Interviewer: The target is a YpoC-like domain-containing protein from Bacillaceae, with this sequence: MKIDIPEAFQVPPFYNESYVVKEDTVASLKDICQAVPFYYDITLEKRPWKQKHTYVPMLLDWWKDEEPLLEHFYAKRNPKAANKKMIVMTAVFIDALFWMNETQVQGITTIAKKVNSLQFKPVNCEERLAFILNGPIRYHTYVQLKAMYVELGKLYAKSKVLEANKSKR

The starting minibinder is: MSKKERAFELIKAAAEEFEREKGDNATPEENRAFIRRLLEIADESGLSADHHERIVDVLQRNGRLTPEDLRAILRQ

Structure prediction before any mutation:
């Protein structure tokens, strides 16, 4: 299946190509998101931002699953081995952030400005995300991304409580 | 003994010890510590970064790492 990559997503570190080919046998959310960062935002399949309580927890749990491996590679001073996973997990962070705010990611080109409109976001999210995107392989990028995932988990829990209180009215 | 055969025996032994000690009662933190131990063994045995990633992937997908899984990983 040929997937056209919108120009707004053709930004390092994710894409410099105008299309990718995905095998139809790739089935799990993790497999799809590893093969095609922002797949659901690009194709509009399932529209996970409309089902955030199904998808956001899966993405946040995925980070916890990958953290031991990433930590290991950086502890062994092998950042090159971490590069591909860091790119994927940065895309997953952006998806989790936007989807918990019920918002589609429409492109990376202006992502920092788009983040400022979100209700639930880490402190200084624009600057910190720009730092991560400028150099995904660096150790300090890993440290920052890890901190932002912790904050995102807390924000997601907070958003659920606020939602529940609103529904009881 | 080749590095892959040595790695196989060490990882298998660590997995058997963890199963014997915790069984199904490991906390999430204990499972993560076990994964970190396996990654150290893989590194000390000279296994590739791809082997490290596949070990973690199988553990996450299956909840355990069988000798058959480990043989399949190391065949590459």
């Amino acid at each position: 299946m040929k997937i056209d990559i919108p120009e707004a997503f053709q930004v390092p570190p994710f894409y410099n190509e105008s299309y990718v080919v995905k095998e139809d046998t790739v089935a799990s959310l993790k497999d799809i998101c590893q093969a095609v960062p922002f797949y659901y935002d690009i194709t509009l399949e399932k529209r996970p931002w409309k089902q955030k309580h199904t998808y956001v927890p899966m993405l946040l749990d995925w980070w916890k699953d990958e953290e031991p491996l990433l930590e290991h590679f950086y502890a062994k001073r092998n950042p090159k081995a971490a590069n591909k996973k860091m790119i994927v997990m940065t895309a997953v962070f952006i998806d989790a952030l936007f989807w918990m705010n019920e918002t589609q990611v429409q492109g990376i080109t202006t992502i920092a400005k788009k983040v400022n409109s979100l209700q639930f976001k880490p402190v200084n999210c624009e600057e910190r995300l720009a730092f991560i995107l400028n150099g995904p392989i660096r150790y300090h990028t890993y440290v920052q991304l890890k901190a932002m995932y912790v904050e995102l988990g807390k924000l997601y829990a907070k958003s659920k409580v606020l939602e529940a209180n609103k529904s009881k009215r | 003994m080749s590095k892959k055969e040595r790695a196989f025996e060490l990882i298998k032994a660590a997995a058997e010890e963890f199963e014997r000690e915790k069984g199904d009662n490991a906390t999430p933190e204990e499972n993560r510590a076990f994964i970190r131990r396996l990654l150290e063994i893989a590194d000390e045995s000279g296994l590739s970064a791809d082997h490290h990633e596949r070990i973690v992937d199988v553990l996450q997908r299956n909840g355990r790492l069988t000798p058959e899984d480990l043989r399949a990983i190391l065949r590459q």

Designer: Every structure and every effect on binding described here is predicted by computation, not measured.

Interviewer: What happens with phenylalanine in place of Arg32, in the binder's second helix?

Designer: Predicted affinity falls sharply. Arg32 rests against the target's Pro68, whereas the phenylalanine candidate has no reliably modelled binding position, so there are no new contacts to interpret.

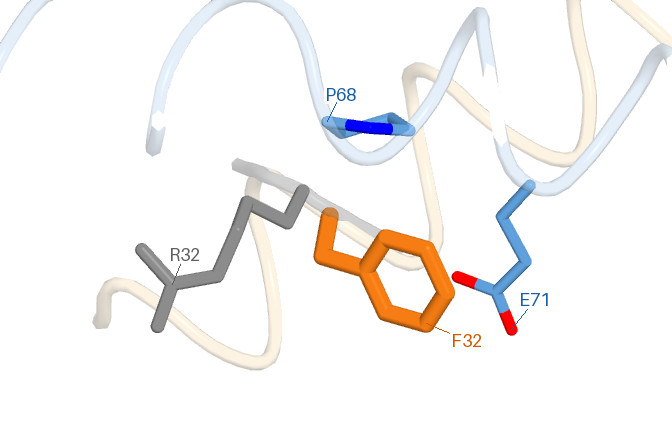
Phenylalanine (orange) in place of Arg32 (gray), overlaid on the earlier pose, with target Pro68 and Glu71 (blue). In every panel, a dashed line is a polar contact in that particular model; the description keeps to bonds found in a majority of the models.

Interviewer: And methionine in place of Arg32?

Designer: It also underperforms badly in silico, with no convincing placement on the target. Methionine is long and flexible but uncharged, which suggests that arginine supplies more than a hydrocarbon surface for target Pro68.

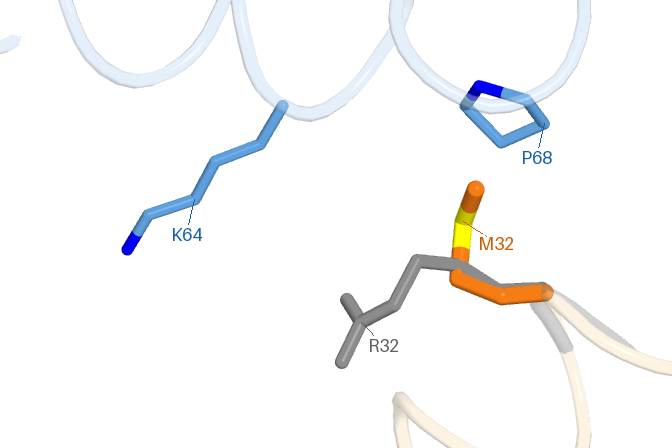
Methionine in place of Arg32, overlaid on the earlier pose, with target Lys64 and Pro68.

Interviewer: What about arginine in place of the neighbouring Asn31?

Designer: This candidate is expected to be a stronger binder and becomes the current lead. Neither side chain touches the target consistently, so the benefit may be indirect. The binder's Arg32 gains a salt bridge to target Asp65 and a hydrogen bond to the backbone of target Lys64, while binder Leu39 now meets target Pro68.

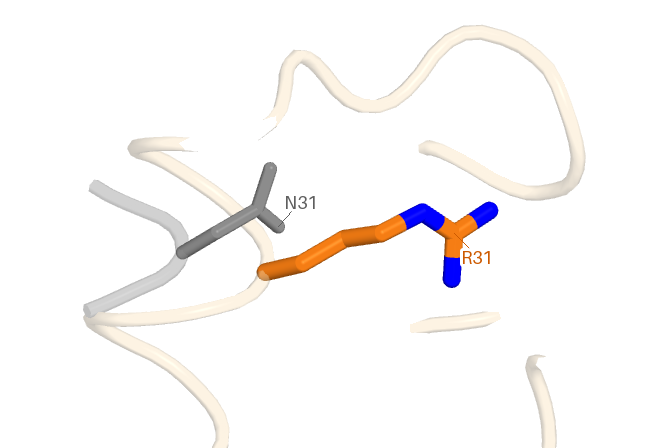
Arginine in place of Asn31, with no target residue near enough to draw.

Interviewer: In the binder's third helix, how does asparagine in place of Gln60 fare?

Designer: Predicted affinity rises, and the mutation is kept. Asparagine carries the same amide on a shorter side chain. It preserves the hydrogen bond to the backbone of target Asp65 and also nestles against that residue, perhaps making a closer fit. Elsewhere, binder Glu53 picks up a salt bridge to target Lys85.

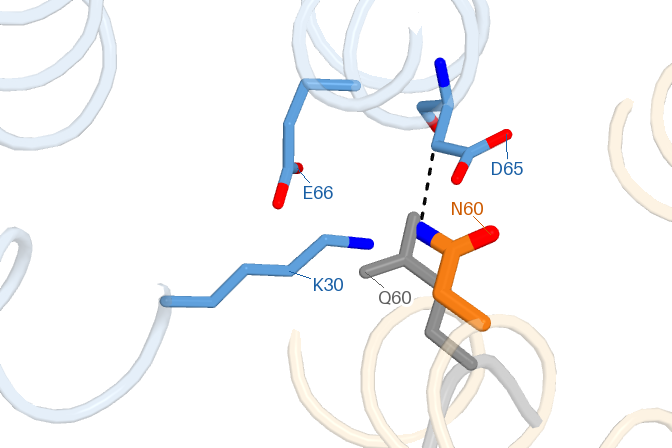
Asparagine in place of Gln60, with target Lys30, Asp65 and Glu66.

Interviewer: What does tryptophan in place of the binder's Arg32 do?

Designer: It greatly underperforms the current lead in silico. Arginine lies along target Lys64 and Pro68 and pairs with Asp65. Tryptophan lies against Glu67, Pro68 and Glu71 instead, with no charge for that salt bridge. The bulky ring may also disturb its neighbours: binder Arg36 loses target Pro68 and Glu71, and binder Leu39 loses Pro68.

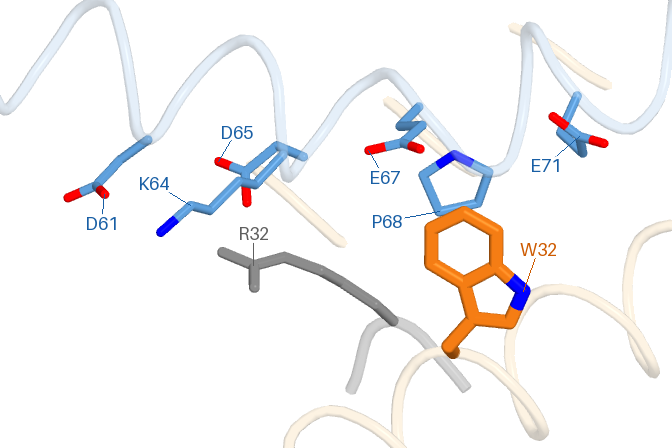
Tryptophan in place of Arg32, with target residues including Lys64, Asp65, Glu67, Pro68 and Glu71.

Interviewer: Suppose the binder has lysine in place of both Leu39, in helix two, and Glu53, in helix three.

Designer: A much weaker binder is expected, and its placement is uncertain. Leu39 covers the target's Pro68, Leu69 and His72, while Glu53 touches target Leu69 and pairs with Lys85. The lysines could bury a charge and turn an attraction into repulsion, but this candidate cannot separate those effects.

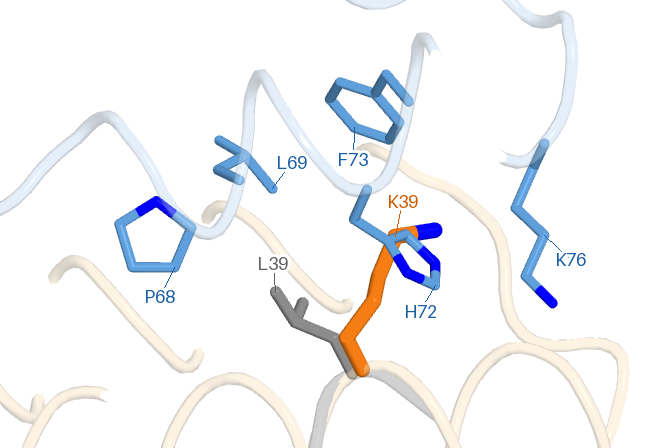
Lysine in place of Leu39, overlaid on the earlier pose, with target Pro68, Leu69, His72, Phe73 and Lys76.

Interviewer: How about glutamate in place of Asp57, in the binder's third helix?

Designer: Predicted affinity is essentially unchanged, so the current lead stays. Asp57 forms a salt bridge with target Lys85 but sits near the negatively charged Glu66. Glutamate holds neither contact, and binder Glu53 also loses its bridge to Lys85. Lost attraction and relieved repulsion may roughly cancel.

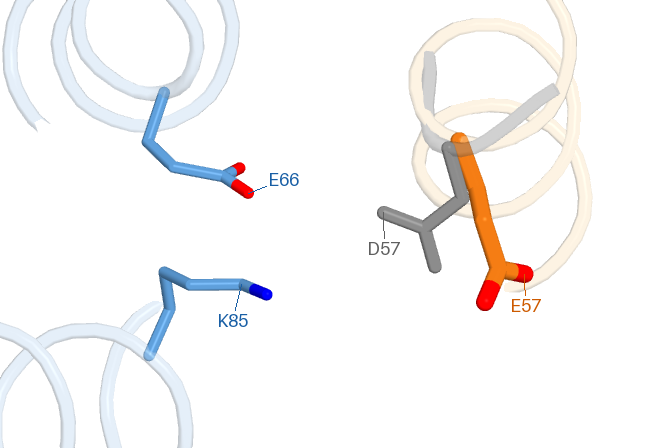
Glutamate in place of Asp57, with target Glu66 and Lys85.

Interviewer: And tryptophan in place of the binder's Glu53?

Designer: Predicted affinity falls steeply. Tryptophan keeps contact with target Leu69, reaches Phe73, leans on Lys85 and hydrogen-bonds to the backbone of Ala81. However, the salt bridge to Lys85 disappears, binder Leu39 leaves target Pro68, and binder His52 no longer presses against target His72. The large ring may win its contacts at the expense of the surrounding fit.

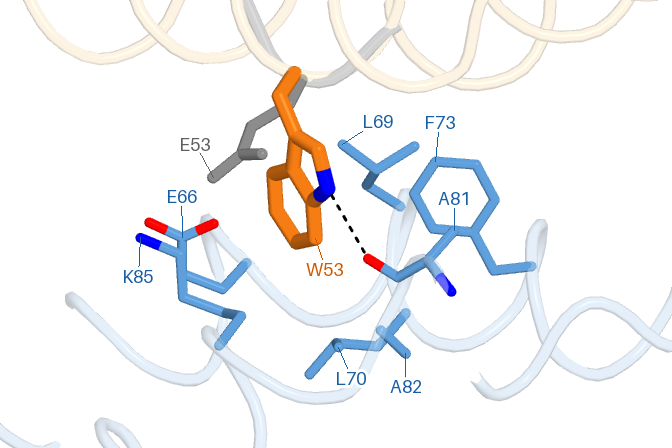
Tryptophan in place of Glu53, with target residues including Leu69, Phe73, Ala81 and Lys85.

Interviewer: What comes of alanine in place of Arg61, further along that helix?

Designer: It performs about level with the current lead in silico and is not adopted. Arg61 forms a salt bridge with the target's Asp31, while alanine makes no lasting contact. That bridge apparently contributes little.

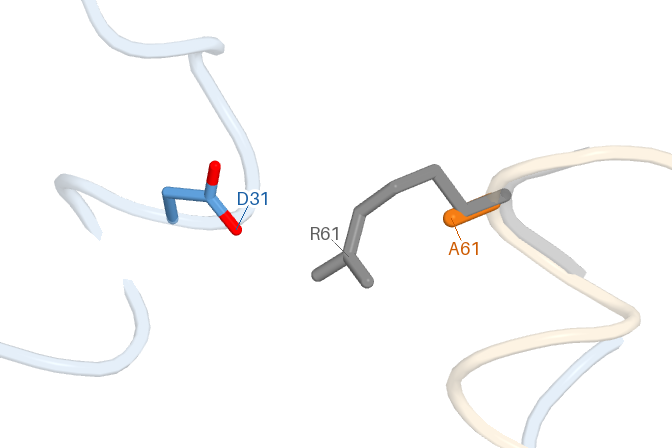
Alanine in place of Arg61, with target Asp31.

Interviewer: What about glutamine in place of the binder's Leu39?

Designer: This is expected to be a far weaker binder, and no dependable arrangement of the complex emerges. Leucine sits against target Pro68, Leu69 and His72, a largely nonpolar patch that probably offers a polar amide little in return for losing its water.

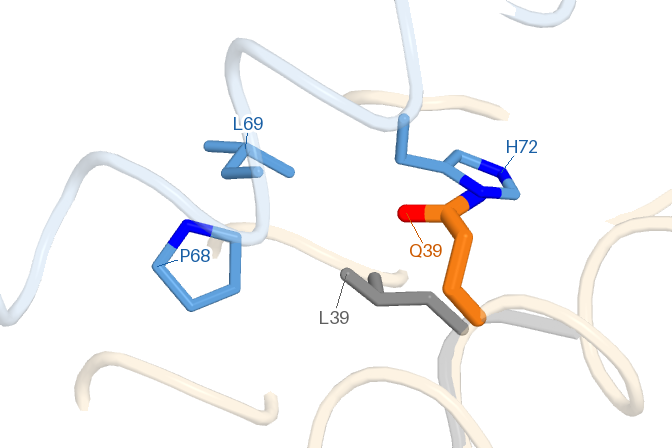
Glutamine in place of Leu39, overlaid on the earlier pose, with target Pro68, Leu69 and His72.

Interviewer: In the binder's third helix, what about methionine in place of His52 together with threonine in place of Glu53?

Designer: The pair outperforms the current lead in silico, and both mutations carry forward. His52 hydrogen-bonds to target His72 and rests against it and Phe73, whereas methionine only grazes Leu69 and His72. Threonine keeps glutamate's contact with target Leu69 but gives up the Lys85 bridge. Meanwhile, binder Arg31 gains a salt bridge to target Asp65. The local contacts do not explain the improvement, and neither mutation can be credited alone.

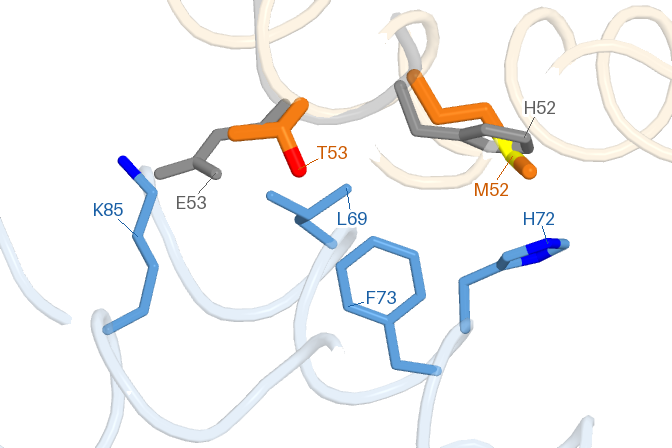
Methionine in place of His52 and threonine in place of Glu53, with target Leu69, His72, Phe73 and Lys85.

Interviewer: Then what happens with asparagine in place of that Met52?

Designer: Predicted affinity falls. Asparagine trades methionine's faint contacts for one with target Phe73, and binder Leu39 loses touch with target Pro68. That loss may matter more than the new contact.

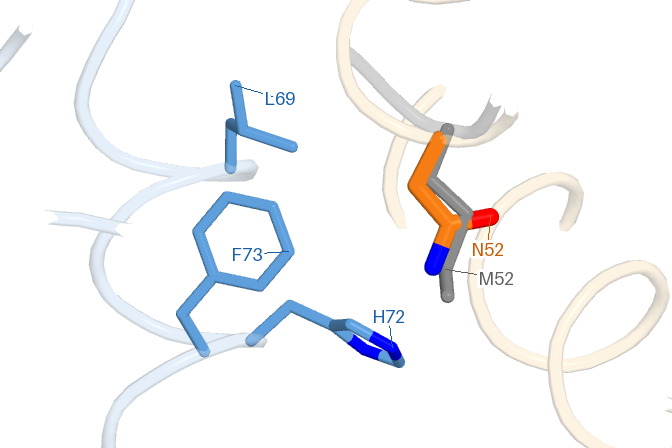
Asparagine in place of Met52, with target Leu69, His72 and Phe73.

Interviewer: How does valine in place of the binder's Arg32 compare?

Designer: It underperforms in silico. Short and uncharged, valine merely brushes target Lys64, Asp65 and Pro68, and cannot form arginine's salt bridge. The binder shifts: its Leu39 leaves target His72, its Asp43 stops resting on target Lys76, and its Asn60 loses the backbone hydrogen bond. Arginine's reach and charge seem to help position the whole interface.

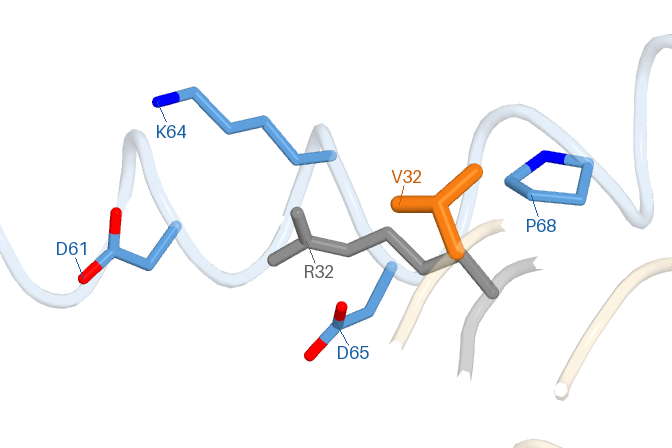
Valine in place of Arg32, with target Asp61, Lys64, Asp65 and Pro68.

Interviewer: And leucine in place of Asp43, in the binder's second helix?

Designer: A weaker binder is expected. Like aspartate, leucine lies against target His72 and Lys76, but it cannot pair with the lysine's charge. Binder Met52 gains contact with target Phe73, apparently too little to compensate.

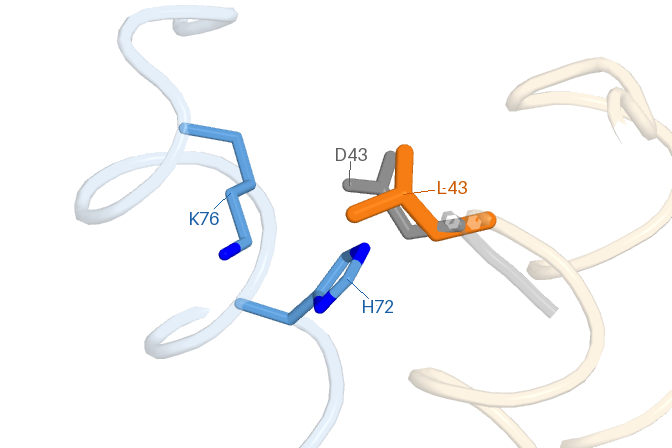
Leucine in place of Asp43, with target His72 and Lys76.

Interviewer: What if the binder has isoleucine in place of Arg36, in helix two, plus tryptophan in place of Met52?

Designer: Predicted affinity falls a long way, with no trustworthy bound arrangement. Arg36 lies against target Pro68 and forms a salt bridge with Glu71, which isoleucine cannot replace. Tryptophan adds bulk where methionine only skims target Leu69 and His72. Either mutation, or both, could be responsible.

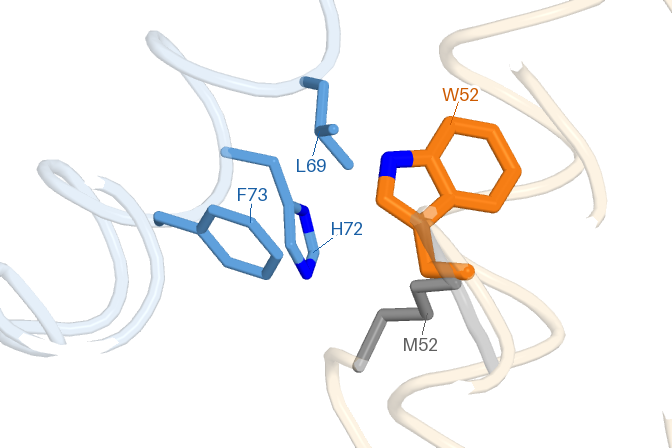
Tryptophan in place of Met52, overlaid on the earlier pose, with target Leu69, His72 and Phe73.

Interviewer: What does threonine in place of the binder's Leu39 do?

Designer: This candidate underperforms the current lead in silico. Threonine retains contact with target His72 but not Pro68 or Leu69, and binder Arg36 loses its bridge to target Glu71. It is probably too short and polar to cover the patch.

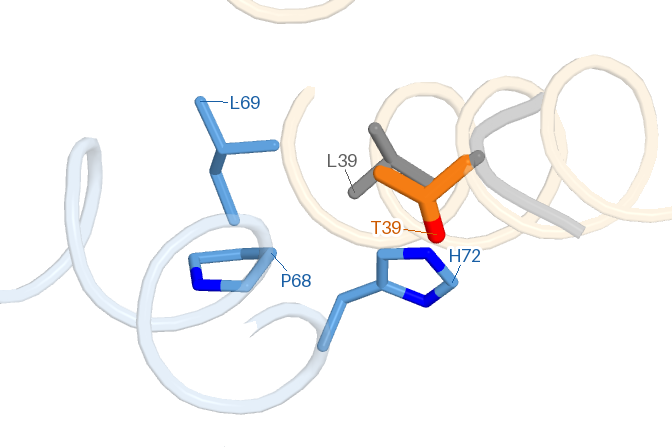
Threonine in place of Leu39, with target Pro68, Leu69 and His72.

Interviewer: Which candidate is best overall?

Designer: The one with arginine in place of Asn31, methionine in place of His52, threonine in place of Glu53 and asparagine in place of Gln60. It far outperforms the starting design in silico, and its interface is predicted with confidence. Its sequence is: MSKKERAFELIKAAAEEFEREKGDNATPEERRAFIRRLLEIADESGLSADHMTRIVDVLNRNGRLTPEDLRAILRQ

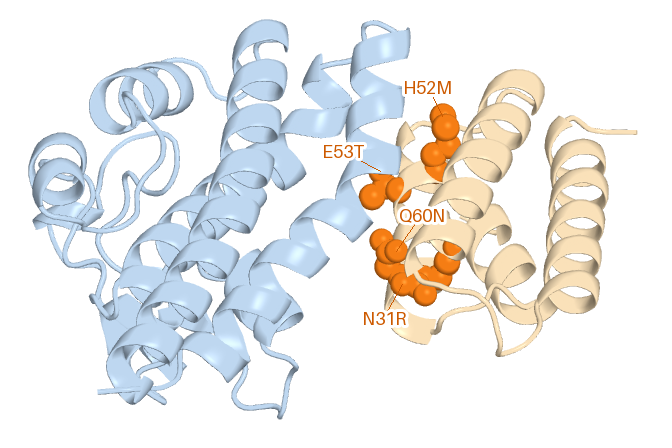
The final complex, with the target pale blue, the binder pale orange and the mutated side chains as orange spheres.

Interviewer: So what does this target want from a binder?

Designer: The predictions favor a nonpolar centre bordered by matching charges. Binder Leu39 covers target Pro68, Leu69 and His72. Around it, binder Ile35 meets target Pro68, binder Thr53 and Val56 meet target Leu69, and binder Ala49 meets target Phe73.

At the border, they favor arginines at binder positions 31 and 32 for target Asp65, arginine at 36 for target Glu71, and aspartate at 43 for target Lys76. A short amide at 60 suits the backbone of Asp65. Methionine at 52 and threonine at 53 are favored as a pair, while the salt bridges from binder positions 57 and 61 appear less important.

They disfavor polar replacements for binder Leu39, uncharged replacements for Arg32 or Asp43, asparagine at 52 and tryptophan at 53. In these models, a new contact is seldom worth loosening the fit around the target's Pro68.